# Fitting a nanobody to an SCP2 domain protein

The surface covered by the binder was a mostly helical patch on an SCP2 domain-containing protein from Acidimicrobiales, where a tryptophan, a tyrosine and a proline lay among several arginines. Every structure and every effect on binding described here came from computation rather than experiment.

Target: METLVQRFVNAGKLCRDDEQFRRSTEFWTGALRVGVGGQSVIYRIESGQLVSVTQTANVVKEGDNEFGFEASDATWRNLLAGPTDATTKISANWVGDLTRTGDRAAYWRHYPAMRRLLELMPE

Starting nanobody (VHH): QVQLVESGGGLVQAGGSLRLSCAASGRTSGIFISGWFRQAPGKEREFVAVVLVSSGITDYAHSVKGRFTISRDNAKNTVYLQMNSLKPEDTAVYYCAVFQYDRSGLLEIYWGQGTQVTVSS

A model of the two together, with the target as the first chain:
């Protein structure tokens, strides 16, 4: 059975070949982090190119143009389920133990890229 | 296509107030977030405030929280930014933004032309 962390890693592979994701990141050099329990998946972007997808257990601090969000496995599974999409739930702050981190301006500036990643999550 | 028209900018003394408006017209279906960003000379465009259309939930940049209030009239497709206790560092061009799905289902951010706000000391 595929772990949620592995599903996020696999979503990154789909993003690499996705035209909508490429266009959403065209003017972004930075990173997106998704934290699941004690693990992070980091998506590094250079002007429309997803240059790496890295899994780490280390503490990650986002710099300028980098943002992230983290939650327990249970919260992520709840976010990804049902008819209301995860991005809307995250933007509304009505989700369990989810925490938004890093550059808040980058979060809103690159919101379409974040949404596309979540749309490409395998079920 | 959606069209955004901003108004309400101007020159104001420090400590004063201004109210910005942004009316959306044309293709307005699928707007689910409205907001304001600003750009001062020599700086990157920074987040100010957003409101979620359906829930009314808001989010603010730390530098404006408690002084600025975003609101939306859903019937008029108009978002407002009430700016109180203005400071010289609030001087910028303020841009309206809407997050909207296009006909292909792609999420896009659309920007207004901007309105100048100048706060003198």
């Amino acid at each position: 059975m595929e772990t949620l962390v592995q599903r996020f890693v696999n979503a990154g592979k789909l993003c690499r070949d996705d035209e909508q994701f490429r266009r959403s990141t065209e003017f972004w050099t930075g990173a997106l982090r998704v934290g699941v329990g004690g693990q992070s998946v980091i998506y590094r972007i250079e002007s429309g190119q997803l240059v790496s997808v890295t899994q780490t257990a280390n503490v990650v601090k986002e710099g300028d143009n980098e943002f992230g969000f983290e939650a327990s496995d249970a919260t992520w599974r709840n976010l990804l389920a049902g008819p209301t999409d995860a991005t809307t739930k995250i933007s509304a702050n009505w989700v369990g133990d989810l925490t938004r981190t890093g550059d808040r301006a980058a979060y809103w500036r690159h919101y379409p890229a974040m949404r596309r990643l979540l749309e490409l999550m395998p079920e | 296509q959606v069209q955004l028209v901003e108004s309400g900018g101007g020159l104001v003394q420090a400590g004063g107030s201004l109210r910005l408006s942004c009316a959306a017209s044309g293709r307005t279906s699928g707007i689910f977030i409205s907001g304001w960003f600003r750009q001062a000379p020599g700086k990157e465009r920074e987040f100010v405030a957003v409101v979620l259309v359906s829930s009314g939930i808001t989010d603010y940049a730390h530098s404006v929280k408690g002084r600025f209030t975003i609101s939306r009239d859903n019937a008029k497709n108009t978002v407002y930014l009430q700016m109180n206790s203005l400071k010289p560092e609030d001087t910028a061009v303020y841009y309206c933004a809407v997050f909207q799905y296009d006909r292909s289902g792609l999420l896009e951010i659309y920007w207004g032309q901007g309105t100048q706000v100048t706060v003198s000391s």

Numbering runs sequentially along each chain, not by an antibody scheme. All substitutions were in the binder. Each variant was built from, and compared with, the best design so far, called the template.

## L52I+L106Q

L52I+L106Q left the binder's predicted hold on the target about as it was. In CDR2, L52 had rested on target S91, which isoleucine only grazed. In CDR3, Q106 kept the leucine's contact with target Q20 and added a hydrogen bond to R116. The two effects may have cancelled, or both may have been small. The starting design remained the template.

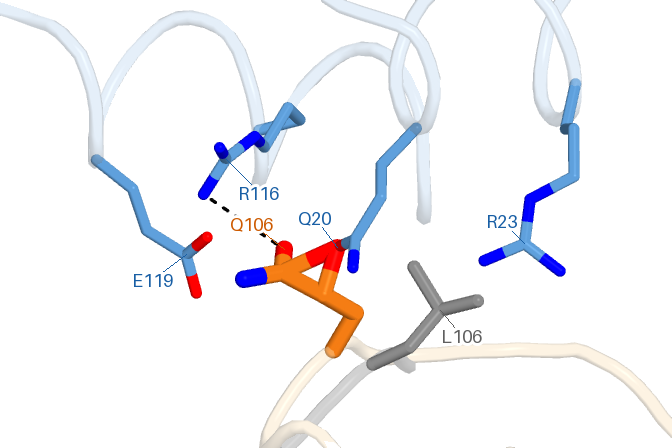
L106Q is shown with the old side chain in gray, the new one in orange, and target Q20, R23, R116 and E119 in blue. These views use one predicted model apiece and draw its polar contacts as dashes; the text counts only contacts that most of the models share.

## I33F

Variant I33F showed a large loss in predicted affinity and was dropped. In CDR1, I33 had packed against target W108 and Y111, whereas the variant could not be placed on the target with confidence. A rigid phenyl ring was probably too bulky for the space beside those aromatic side chains.

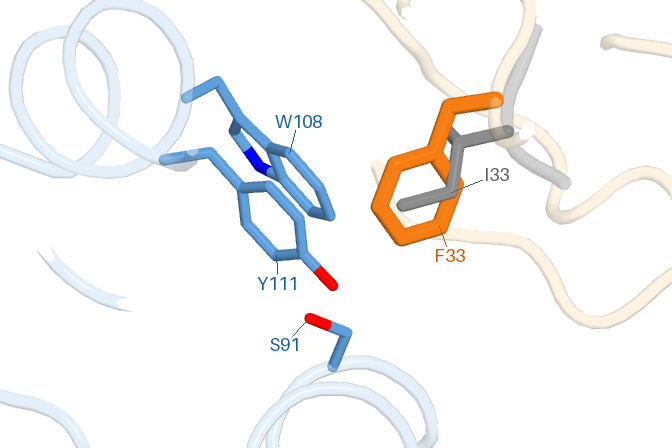
I33F is shown with target S91, W108 and Y111.

## Y101I

According to the model, Y101I likely diminished binding greatly. In CDR3, Y101 had both lain against target R115 and hydrogen-bonded to it; with isoleucine, no reliable complex emerged. Isoleucine offers an arginine neither a flat ring nor a hydroxyl, which may explain the loss. Y101 stayed.

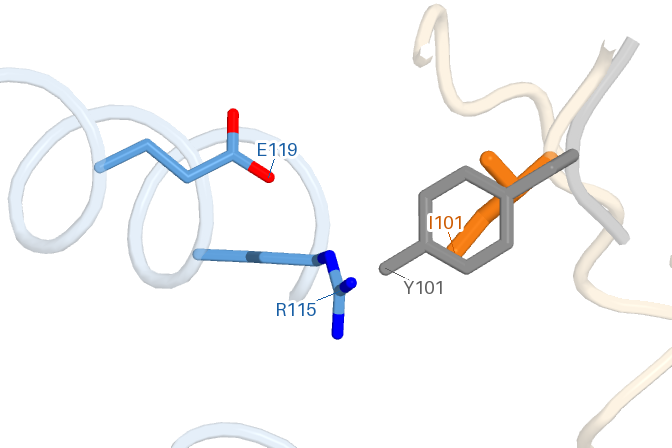
Y101I is shown with target R115 and E119.

## F32E

The F32E variant was predicted to bind more tightly than the template. In CDR1, F32 had leaned on target Y111, while glutamate formed a salt bridge with R115 instead. Binder F99 also gained contact with target P112, and binder Y101 a hydrogen bond to target E119. A negative charge apparently suited this arginine-rich surface, and the variant became the template.

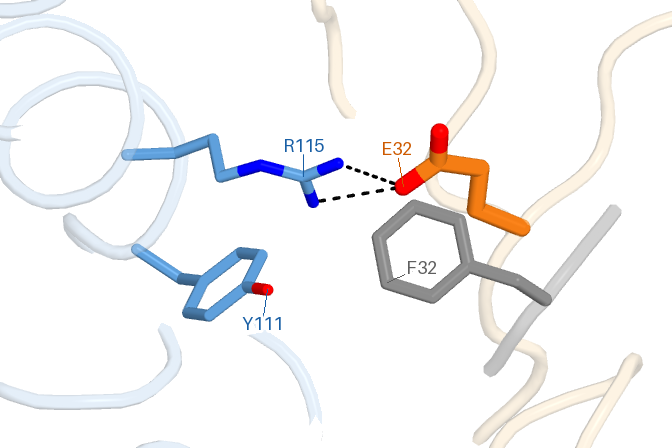
F32E is shown with target Y111 and R115.

## D59N+F99E

D59N+F99E left the computed hold far looser, with no dependable binding geometry, and was discarded. In CDR2, D59 had formed salt bridges with target R100 and R104 and a hydrogen bond to W108. In CDR3, F99 had covered target W108, Y111 and P112. Removing a paired charge, or bringing a new one onto a nonpolar patch, could each have been costly.

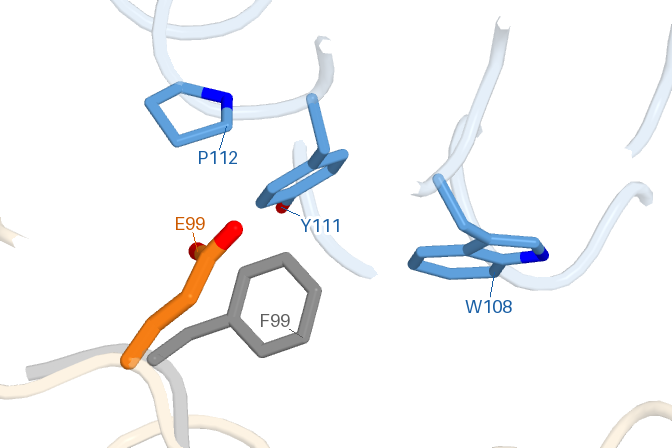
F99E is overlaid on the template's pose, with target W108, Y111 and P112.

## I57V

Variant I57V showed essentially no change in predicted affinity. In CDR2, I57 had touched target A92 and W94; the shorter valine reached only A92, and binder L52 lost contact with target T88. The lost contacts seemed to matter little. The template kept I57.

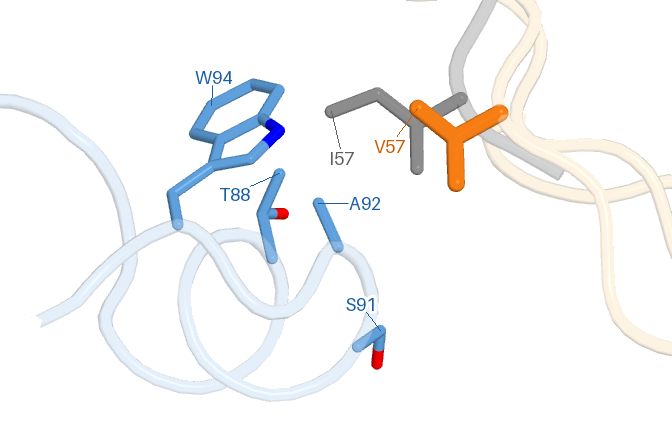
I57V is shown with target T88, S91, A92 and W94.

## I109V

By the model's account, I109V likely weakened binding. In CDR3, I109 had met target R109 and P112, and valine retained only P112. Losing a methyl group plausibly loosened the packing there, despite a new contact between binder L52 and target W108. I109 was retained.

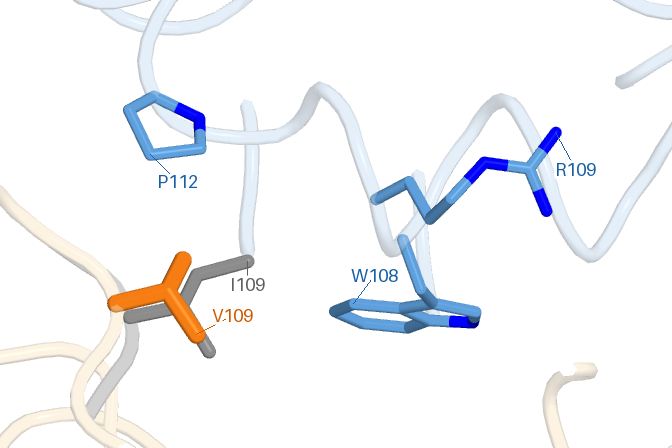
I109V is shown with target W108, R109 and P112.

## L52I+L106F

The L52I+L106F variant was predicted to bind more tightly than the template. Binder position 52 moved from target T88 to S91 and A92, while F106 lay against target Q20 and R23, as leucine had. A ring may have covered those long side chains more fully, but neither substitution was tested alone. Both entered the template, joining E32.

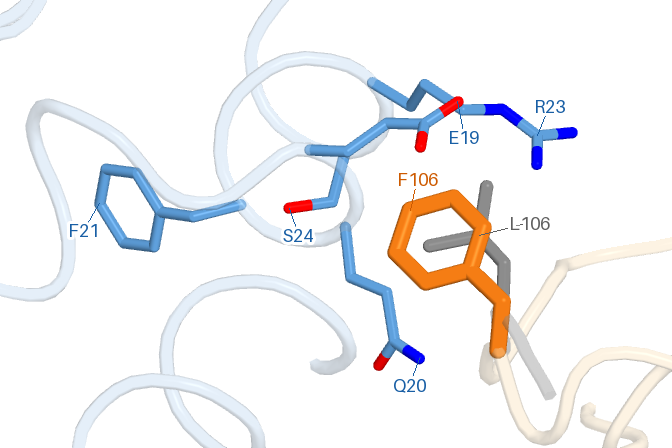
L106F is shown with target E19, Q20, F21, R23 and S24.

## V50Y

V50Y left the modelled hold far looser. The small V50 of CDR2 had sat directly against target W108, and with tyrosine there the binder found no convincing placement. Crowding at the tryptophan was the likely cause. The template kept valine.

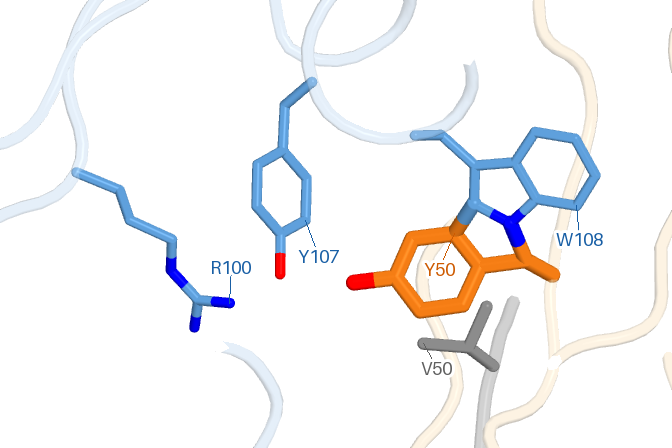
V50Y is shown with target R100, Y107 and W108.

## E32Y+I57W

Variant E32Y+I57W showed a large loss in computed affinity and was set aside. Y32 only brushed target R115, where glutamate had made a salt bridge. W57 exchanged the isoleucine's contact with target A92 for S91 and W108, and binder F106 also reached target E19. The missing charge, the added bulk, or both may have outweighed the new contacts.

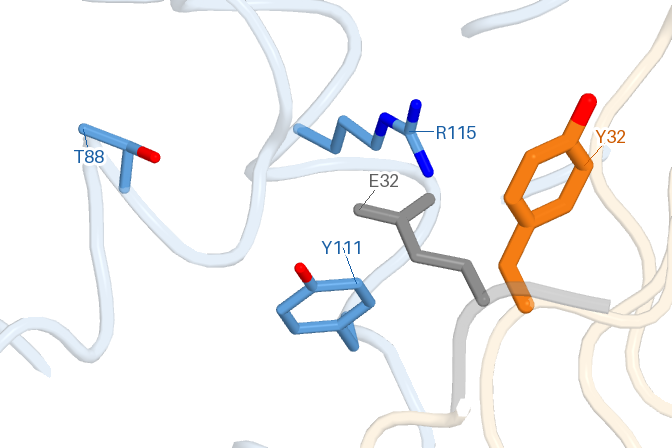
E32Y is shown with target T88, Y111 and R115.

## S54F+I109W

The model indicated that S54F+I109W likely diminished binding. In CDR2, S54 had made no lasting contact, and phenylalanine only skimmed target D85. W109 kept the contact with target P112 and hydrogen-bonded to the backbone of target W108. However, binder Y101 lost its hydrogen bond to target R115, and binder L107 came away from target Y111 and P112. The large indole perhaps displaced its CDR3 neighbours. Neither substitution was kept.

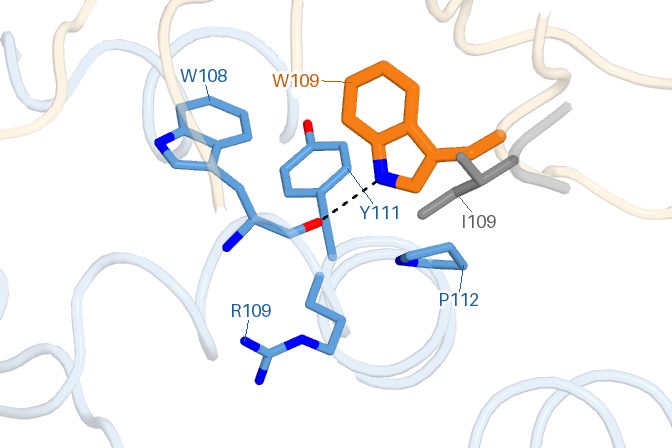
I109W is shown with target W108, R109, Y111 and P112.

## I57K+F106R

The I57K+F106R variant was expected to bind far less tightly than the template and was dropped. I57 had rested on target A92, and F106 on target Q20 and R23; the variant gave no trustworthy complex. Two added positive charges may have been repelled by the target's arginines, besides replacing nonpolar packing.

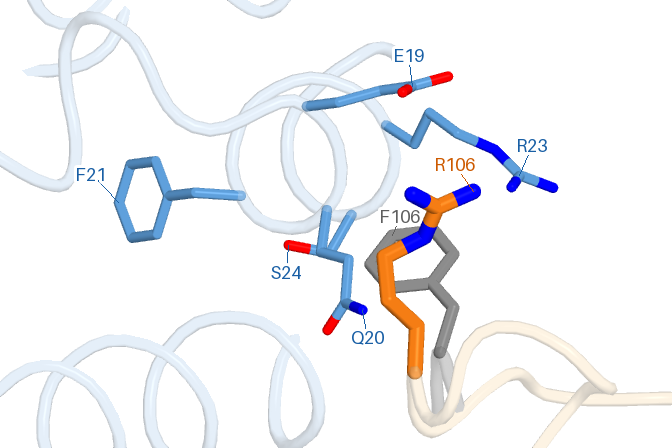
F106R is overlaid on the template's pose, with target E19, Q20, F21, R23 and S24.

## F99Y

F99Y left the predicted hold tighter. Phenylalanine had packed against target W108, Y111 and P112. Tyrosine stayed on the latter two and formed a hydrogen bond to the W108 backbone. Its hydroxyl probably supplied a polar anchor while the ring continued to cover the nonpolar patch. This variant became the template.

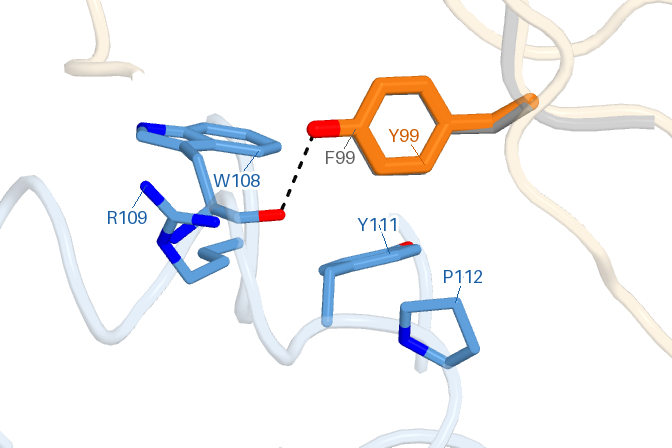
F99Y is shown with target W108, R109, Y111 and P112.

## Y99D+F106D

Variant Y99D+F106D showed a large loss in predicted affinity and could not be positioned reliably. It lacked the tyrosine that had engaged target W108, Y111 and P112, and the phenylalanine that had covered Q20 and R23. Even on a basic surface, short acidic side chains seemed poor replacements for this pair of rings. The template was unchanged.

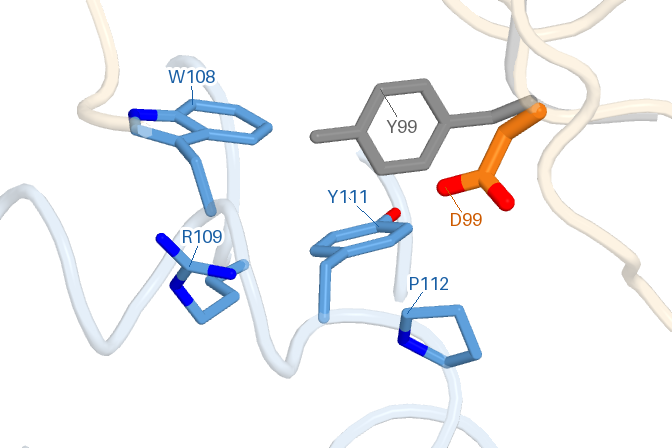
Y99D is overlaid on the template's pose, with target W108, R109, Y111 and P112.

## I33V+D102F

In the model, I33V+D102F likely weakened binding. V33 kept the isoleucine's contact with target W108 but lost Y111. In CDR3, D102 had formed a salt bridge with target R23, whereas phenylalanine found no stable partner. Either loss could have been responsible, and new packing of binder Y99 on target W108 did not make up the difference. The pair was not adopted.

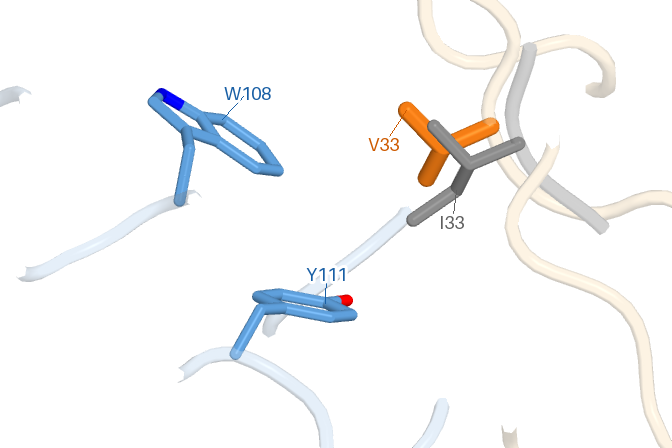
I33V is shown with target W108 and Y111.

## The final design and what the target wants

The best design overall carried F32E+L52I+F99Y+L106F. It was predicted to bind far better than the starting nanobody, and its interface was modelled with confidence.

Final nanobody: QVQLVESGGGLVQAGGSLRLSCAASGRTSGIEISGWFRQAPGKEREFVAVVIVSSGITDYAHSVKGRFTISRDNAKNTVYLQMNSLKPEDTAVYYCAVYQYDRSGFLEIYWGQGTQVTVSS

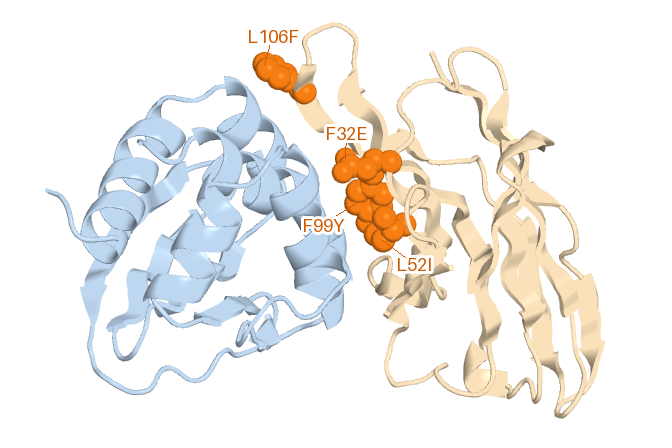
The whole final complex is shown with the target in pale blue, the binder in pale orange, and the side chains that differ from the start as orange spheres.

The predictions favored a close-fitting, largely nonpolar cover over target W108, Y111 and P112. Binder I33, V50, Y99, L107 and I109 supplied it, together with the framework residues F37 and F47, which were never varied. Among the side chains tried, isoleucine fared best at 33 and 109, valine at 50, and tyrosine, with its bond to the target backbone, at 99.

Around that core, they favored acidic or aromatic partners for the target's arginines. Binder E32 and Y101 engaged R115, D59 paired with R100 and R104, and D102, E108 and F106 met R23. The evidence was firmest for the acid at 32 and the tyrosine at 101, where single substitutions isolated the effect. Aliphatic side chains suited binder positions 52 and 57, with valine serving about as well as isoleucine at 57.

The predictions disfavored aromatic bulk at binder positions 33 and 50, a shorter side chain at 109, and isoleucine at 101. Paired substitutions, which were harder to interpret, also argued against adding positive charge, removing acids from salt bridges, and placing an acid at 99. On this surface, negative charge was favored where it met an arginine and left the nonpolar core covered.